# Fitting a helical minibinder to KhpA

A lone tyrosine is the only aromatic residue in this binding site on KhpA, an RNA-binding protein from the Terrabacteria group. Beside it lies a nonpolar patch of leucines, valines and alanines, bordered by arginines and lysines.

The target sequence: MSSIAAESKSISGLLEYLIKSLVDDPESVTITEVERPDITVYEVRVAPGDLGRIIGKQGRVVNALRTVARAAARGERRVQVEVISDAS

The starting binder, 64 residues long: SNLSEDDYRDIRTLRILAAATQDYHDQRAARDGDNPSGDEREFLRDLAIDVPLAERDADAVAND

The two are predicted to dock like this:
Amino acid sequence: MSSIAAESKSISGLLEYLIKSLVDDPESVTITEVERPDITVYEVRVAPGDLGRIIGKQGRVVNALRTVARAAARGERRVQVEVISDAS
Amino acid sequence: SNLSEDDYRDIRTLRILAAATQDYHDQRAARDGDNPSGDEREFLRDLAIDVPLAERDADAVAND
């Protein structure tokens, strides 16, 4: 069963897979894709207790996630990953 | 070495990230024949070098 083949080809699917592997509460992980004319922004939301783990000291974890996402884009499109702390 | 608890957490997190990234690409390569790009291979190699070095230092601090 290849139920995730289309999602596994997308950068959203990649980020979701990776971030769910990293956090304590994978059920709270949400990736929102925001399309803009020149860039796609992937907004990452995790449980508040997982924010520190996803960002890391001086941003080293989120920067690694950004590197993976840009490599997966293969230069075909500009991508950005943003970790969102949302009170709503 | 003088690694903090945040350093140990981040090392473990980066190790998991590297493993999950490799697993994702292995699944795609096996299924679609789509291998990682050169940049992705370089990223995985860099993590494989940096994580074991930091992990060895953390183990020396006797964190069971």

All structures and binding outcomes here are computed, and none comes from an assay.

At the start, the binder's first helix makes most of the contacts. Its Asp7 and Asp10 form salt bridges with target Arg60, its Leu17 sits in the nonpolar patch, and its Tyr24 meets the target's tyrosine, Tyr17. Each step edits the working design, the best so far, and is compared with it.

## Along the first helix

Step 1. Does changing binder isoleucine 16 to arginine and arginine 28 to tyrosine disrupt association with the target? Prediction: no, association is promoted.

Arg28 sits near target Arg74, positive against positive. Tyr28 removes that repulsion and hydrogen bonds to the backbone of target Ser8 and Lys9. Arg16 only grazes target Ser21 and Leu22, where isoleucine packs, so position 28 looks the likelier contributor, though neither edit is isolated. Both enter the working design.

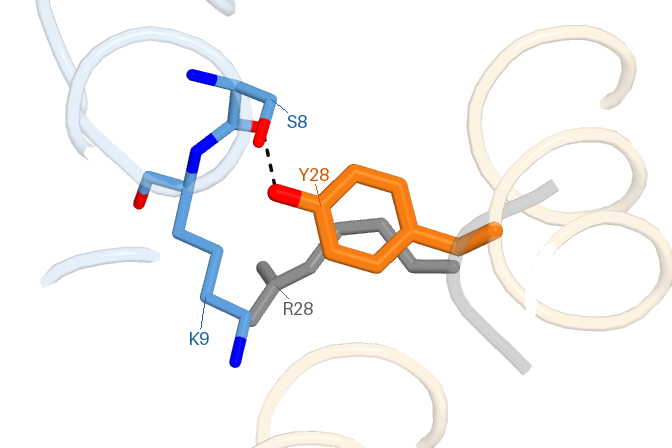
Arginine 28 to tyrosine near target Ser8 and Lys9, with the old side chain gray, the new one orange and target residues blue. The close-ups each come from a single predicted structure, whose polar contacts are dashed; the discussion ignores those that don't recur across predictions.

Step 2. Suppose we change binder leucine 17 to valine and glutamate 40 to aspartate. Is that an upgrade for binding? Prediction: no, a large downgrade.

Leu17 nestles among target Leu18, Leu22, Ala64 and Leu65, while Glu40, on the second helix, has no stable partner. The variant cannot be placed reliably on the target. Valine, shorter and less comfortable in a helix, plausibly underfills the pocket. Neither edit is kept.

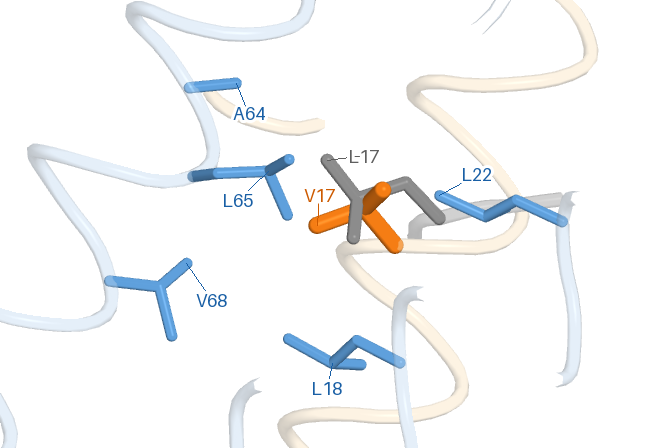
Leucine 17 to valine among target Leu18, Leu22, Ala64, Leu65 and Val68.

Step 3. What affinity change is expected from binder alanine 20 to serine plus glutamine 27 to valine? Prediction: a large decrease.

Both original residues brush target Tyr17, and Ala20 also skims target Leu18 and Ser21. Such light contacts hardly explain the loss, and the variant has no dependable bound model. Both replacements favor helices less, which may unsettle the first helix. They are dropped.

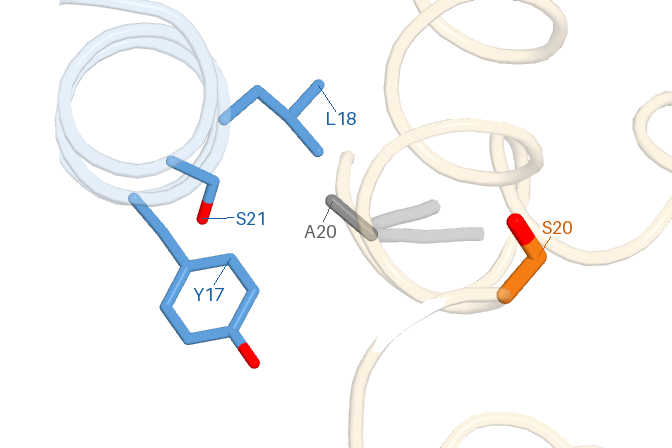
Alanine 20 to serine, overlaid on the working design beside target Tyr17, Leu18 and Ser21.

## The second helix and the charged rim

Step 4. How would binding shift if the binder took on alanine 54 to valine? Prediction: it would probably strengthen.

Ala54 makes no lasting contact, whereas valine just reaches target Ala64 and Val68. Binder Asp50 also settles against that Val68. A little more nonpolar bulk seems to help the second helix cover the patch. Val54 joins the working design.

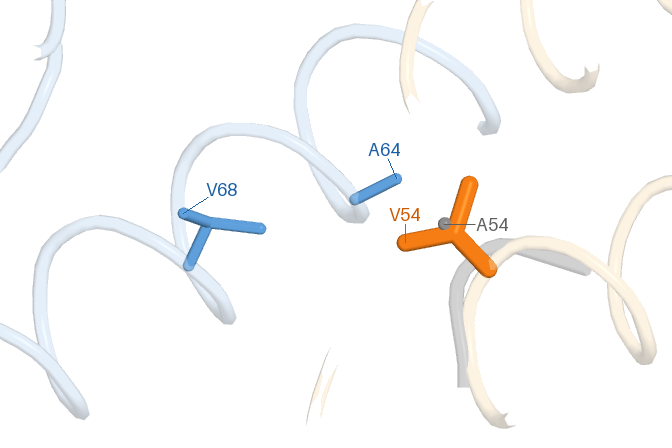
Alanine 54 to valine beside target Ala64 and Val68.

Step 5. Any binding penalty from changing binder aspartate 39 to alanine? Prediction: none, and no bonus either.

Either residue only grazes target Arg74, suggesting that this second-helix charge contributes little. Binder Tyr28 loses its packing against target Lys9 at no evident cost. Asp39 stays.

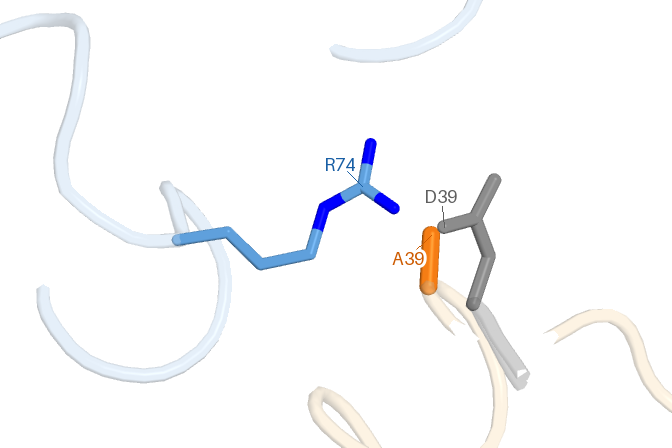
Aspartate 39 to alanine near target Arg74.

Step 6. True or false: binder arginine 9 to methionine with aspartate 10 to glutamate would boost affinity. Prediction: false; affinity falls sharply.

Arg9 lies against target Arg53, which methionine scarcely reaches. Glu10 keeps the salt bridge to target Arg60 and the hydrogen bond to the target's Lys57 backbone, but loses target Val61. Binder Asp7 also loses its bridge to Arg60. The longer acid may disturb a closely fitted network, though losing Arg9 could matter as much. Both edits are rejected.

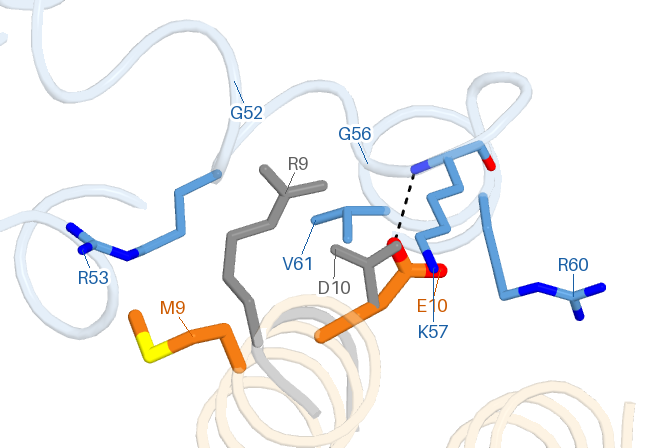
Aspartate 10 to glutamate and arginine 9 to methionine, with target Arg53, Gly56, Lys57, Arg60 and Val61.

## Around the nonpolar patch

Step 7. Does changing binder arginine 16 to tryptophan and valine 54 to glycine disrupt association? Prediction: yes, severely.

In the current working design, Arg16 hydrogen bonds to the backbone of target Ser21 and rests on target Leu22. The variant finds no convincing bound arrangement. Tryptophan may be too bulky here, while glycine removes a helpful side chain and may loosen the second helix. Neither carries forward.

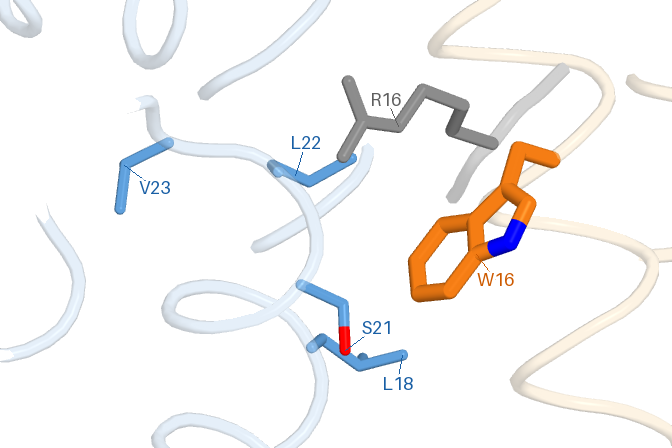
Arginine 16 to tryptophan near target Leu18, Ser21, Leu22 and Val23.

Step 8. Suppose we change binder aspartate 32 to leucine and aspartate 46 to asparagine. Is that an upgrade? Prediction: yes, a large one.

Asn46 keeps aspartate's packing against target Ala71 and adds a hydrogen bond to its backbone. An amide can donate to a backbone carbonyl, which a charged aspartate cannot. Binder Asp39 also gains a salt bridge to target Lys9. Position 32 has no steady contact either way, but leucine could stabilize the first helix, so the credit remains unassigned. Both edits are kept.

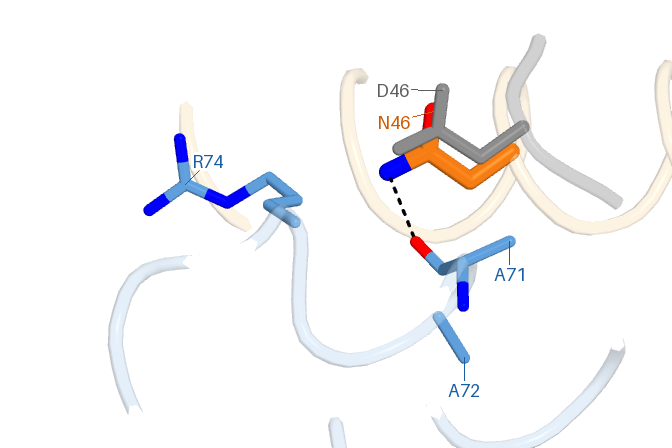
Aspartate 46 to asparagine beside target Ala71, Ala72 and Arg74.

Step 9. What is the expected affinity change for binder leucine 47 to tyrosine? Prediction: a steep decrease.

Both side chains reach from the second helix to target Leu14. With tyrosine, binder Asp39 and Phe43 lose their contacts with target Lys9, although binder Asn46 picks up target Arg74. The larger, polar-tipped ring may fit poorly and nudge the helix aside. Leu47 stays.

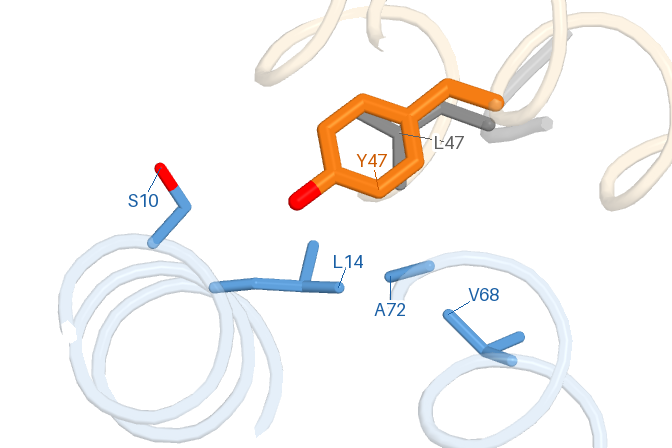
Leucine 47 to tyrosine among target Ser10, Leu14, Val68 and Ala72.

Step 10. How would binding shift with binder alanine 20 to tyrosine and aspartate 57 to leucine? Prediction: it would probably not shift.

Glancing contacts become fuller ones: Tyr20 lies against target Tyr17 and Ser21, and Leu57 against target Ala64. However, the first helix loses packing with target Ile4, Ala5 and Ser8, perhaps cancelling the gain. The working design is unchanged.

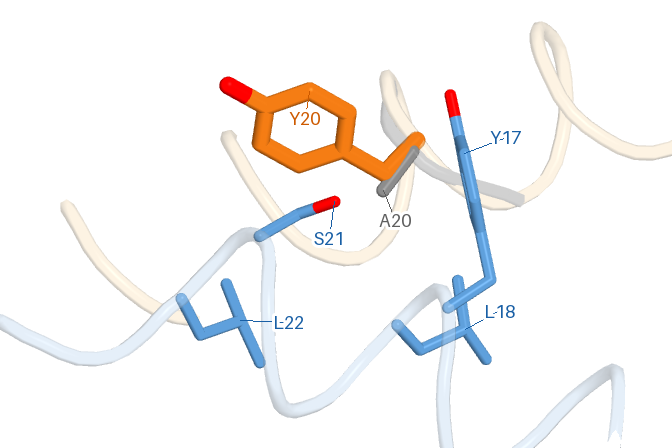
Alanine 20 to tyrosine with target Tyr17, Leu18, Ser21 and Leu22.

## The target's Ser21 and N-terminal edge

Step 11. Any binding penalty from binder arginine 16 to isoleucine with aspartate 39 to glutamate? Prediction: none, nor any bonus.

Isoleucine trades the backbone hydrogen bond to target Ser21 for packing. Glu39 keeps the salt bridge to target Arg74, but loses the one to Lys9 and approaches the target's negative Glu7. The level result suggests that arginine is not essential at position 16. Neither edit is adopted.

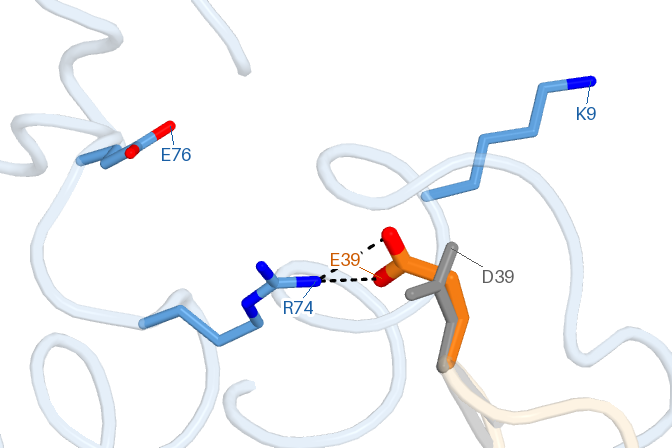
Aspartate 39 to glutamate near target Lys9, Arg74 and Glu76.

Step 12. True or false: binder arginine 16 to tyrosine with glutamate 40 to leucine would raise affinity. Prediction: false; affinity drops a long way.

Arg16 engages target Ser21 and Leu22, while Glu40 merely skims target Ser8. No trustworthy complex emerges for the variant. As with tryptophan, a ring at position 16 may be hard to accommodate, but each comes with another edit that could be responsible. Both edits are discarded.

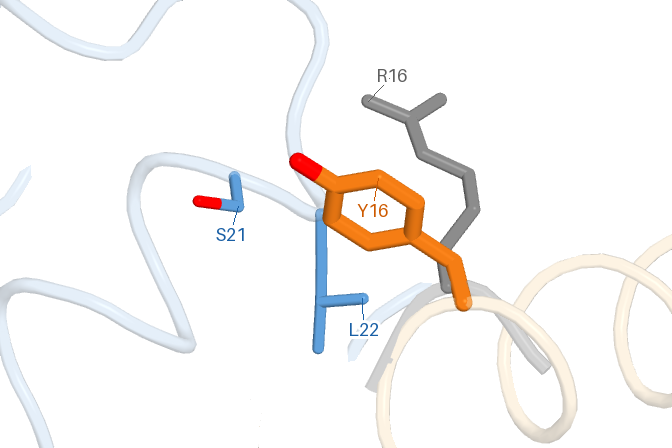
Arginine 16 to tyrosine beside target Ser21 and Leu22.

Step 13. Does changing binder glutamine 27 to tryptophan and glutamate 40 to histidine disrupt association? Prediction: no, it is essentially unaffected.

Gln27 touches target Ile4 and hydrogen bonds to target Tyr17, and tryptophan keeps neither contact. Position 40 goes from brushing target Ser8 to brushing Lys9. These peripheral contacts appear dispensable. The working design stands.

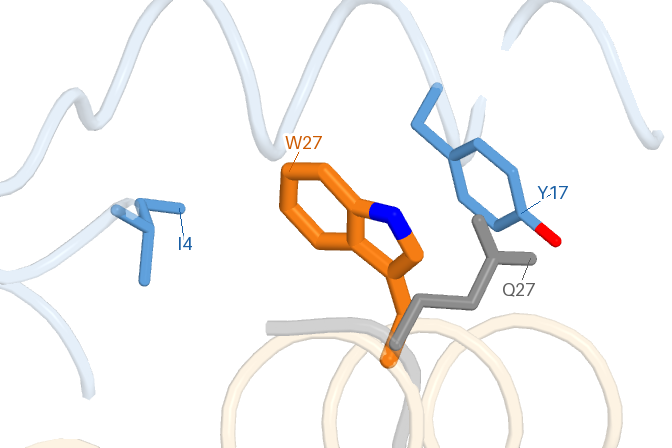
Glutamine 27 to tryptophan near target Ile4 and Tyr17.

Step 14. Suppose we change binder tyrosine 28 to leucine and aspartate 50 to alanine. Would binding get an upgrade? Prediction: yes, an upgrade.

Leu28 gives up tyrosine's contacts with target Ser8 and Lys9. Ala50 rests on target Val68 as aspartate does, and binder Val54 now sits firmly against target Ala64. Alanine may spare the cost of pressing a charge onto a nonpolar surface, though either edit could contribute. In hindsight, step 1 may owe more to removing Arg28 than to adding tyrosine. Both edits enter the working design.

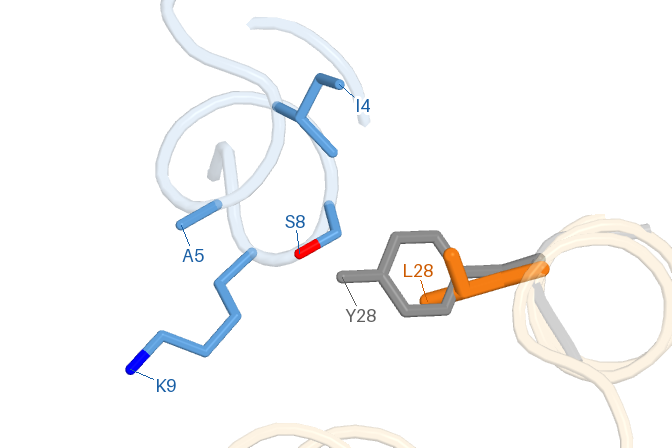
Tyrosine 28 to leucine near target Ile4, Ala5, Ser8 and Lys9.

## The binder's loop and opening turns

Step 15. What affinity change is expected from binder serine 37 to threonine and aspartate 39 to alanine? Prediction: none to speak of.

Loop position 37 has no regular partner in either form. Asp39 by now has none either, and alanine adds packing against target Lys9 without apparent benefit. Neither edit is retained.

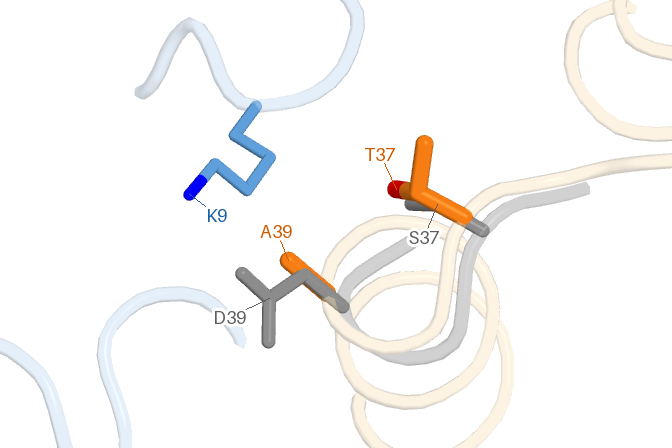
Aspartate 39 to alanine and serine 37 to threonine, with target Lys9.

Step 16. How would binding shift with binder aspartate 6 to glutamate and tyrosine 8 to arginine? Prediction: it would probably stay put.

Either acid at position 6 only skirts target Lys57 and Arg60, and neither residue at position 8 holds a contact. That loose involvement probably explains the tolerance. Both edits are set aside.

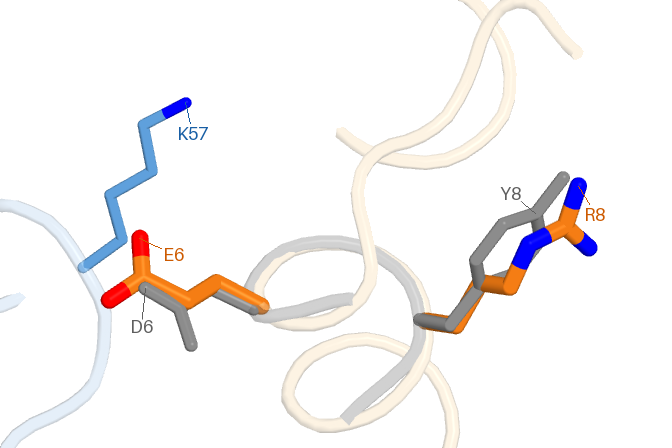
Aspartate 6 to glutamate and tyrosine 8 to arginine, with target Lys57.

## Across the target's helical face

Step 17. Any binding penalty from binder arginine 16 to alanine plus threonine 21 to leucine? Prediction: no penalty and no bonus.

Ala16 loses the hydrogen bond to target Ser21 and most contact with target Leu22. Leu21 fits against target Leu18 and Val68, which threonine hardly reaches, while binder Val54 loses its packing against target Ala64. The gains and losses may balance. The working design holds.

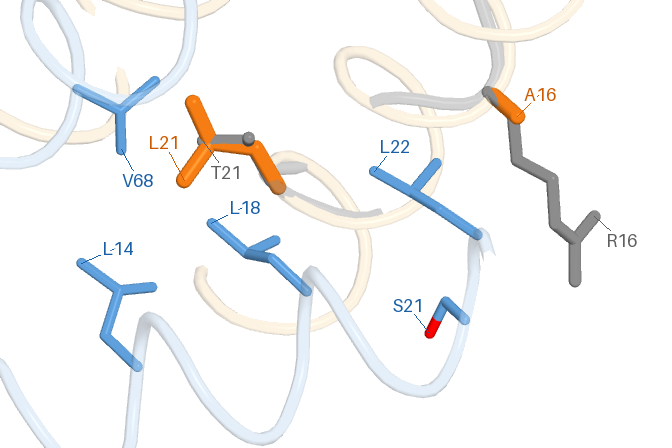
Threonine 21 to leucine and arginine 16 to alanine, with target Leu14, Leu18, Ser21, Leu22 and Val68.

Step 18. True or false: binder tyrosine 24 to phenylalanine with aspartate 57 to methionine would boost affinity. Prediction: false; affinity stays level.

Phe24 preserves the packing against target Leu14 and Tyr17 and adds Ile4, suggesting that the ring matters more than the hydroxyl. Met57 lies on target Asn63 and Ala64, where aspartate only grazes the latter. The extra contact brings no evident gain, and neither edit is kept.

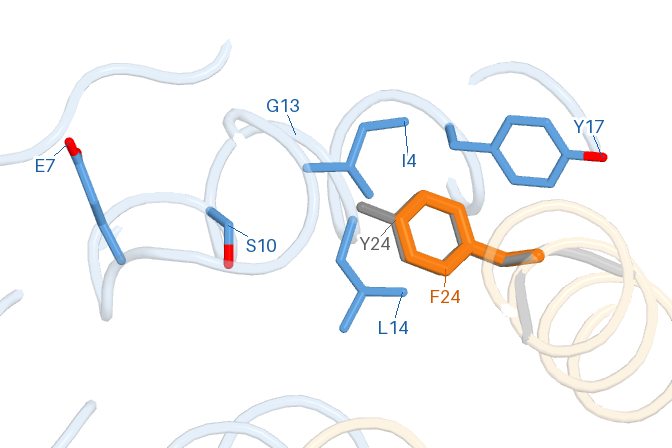
Tyrosine 24 to phenylalanine with target Ile4, Leu14, Tyr17 and their neighbors.

Step 19. Does changing binder valine 54 to leucine and aspartate 57 to proline disrupt association? Prediction: yes, association is weakened.

Leu54 keeps valine's contact with target Ala64 and adds Val68, while Pro57 loses aspartate's faint touch on Ala64. The contacts alone do not explain the decline. Proline lacks a backbone amide hydrogen and may distort the second helix, though leucine cannot be cleared. Both edits are dropped.

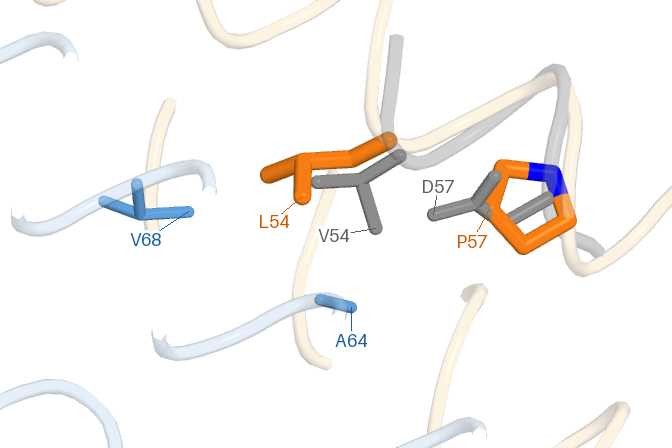
Valine 54 to leucine and aspartate 57 to proline beside target Ala64 and Val68.

## The whole interface

The best design is the one from step 14, predicted to bind far better than the start. It carries isoleucine 16 to arginine, arginine 28 to leucine, aspartate 32 to leucine, aspartate 46 to asparagine, aspartate 50 to alanine and alanine 54 to valine.

Its sequence: SNLSEDDYRDIRTLRRLAAATQDYHDQLAARLGDNPSGDEREFLRNLAIAVPLVERDADAVAND

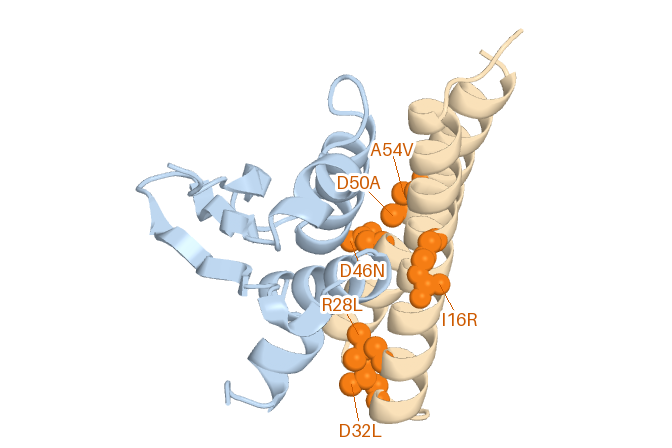
The final complex, with the target pale blue, the binder pale orange and side chains that differ from the start as orange spheres.

The predictions favor a binder that covers KhpA's nonpolar patch with both helices and offers acids to its basic rim. On the first helix, Asp7 and Asp10 meet target Lys57 and Arg60, with Arg9 against target Arg53. Binder Thr13 and Leu14 cover target Val61, Leu17 fills the central pocket, and an aromatic ring at position 24 rests on target Leu14 and Tyr17.

On the second helix, they favor uncharged side chains of fitting size: asparagine at 46 for the backbone of target Ala71, leucine at 47, alanine at 50 and valine at 54. Binder Phe43, Leu53 and Val61 extend that face, while peripheral positions such as 6, 8 and 39 look tolerant.

The clearest thing to avoid, by these predictions, is tyrosine at binder position 47. Paired edits also warn, less certainly, against shortening Leu17, altering Arg9 and Asp10 together, placing an aromatic ring at 16 or arginine at 28, and putting poor helix formers such as glycine or proline into the binding helices.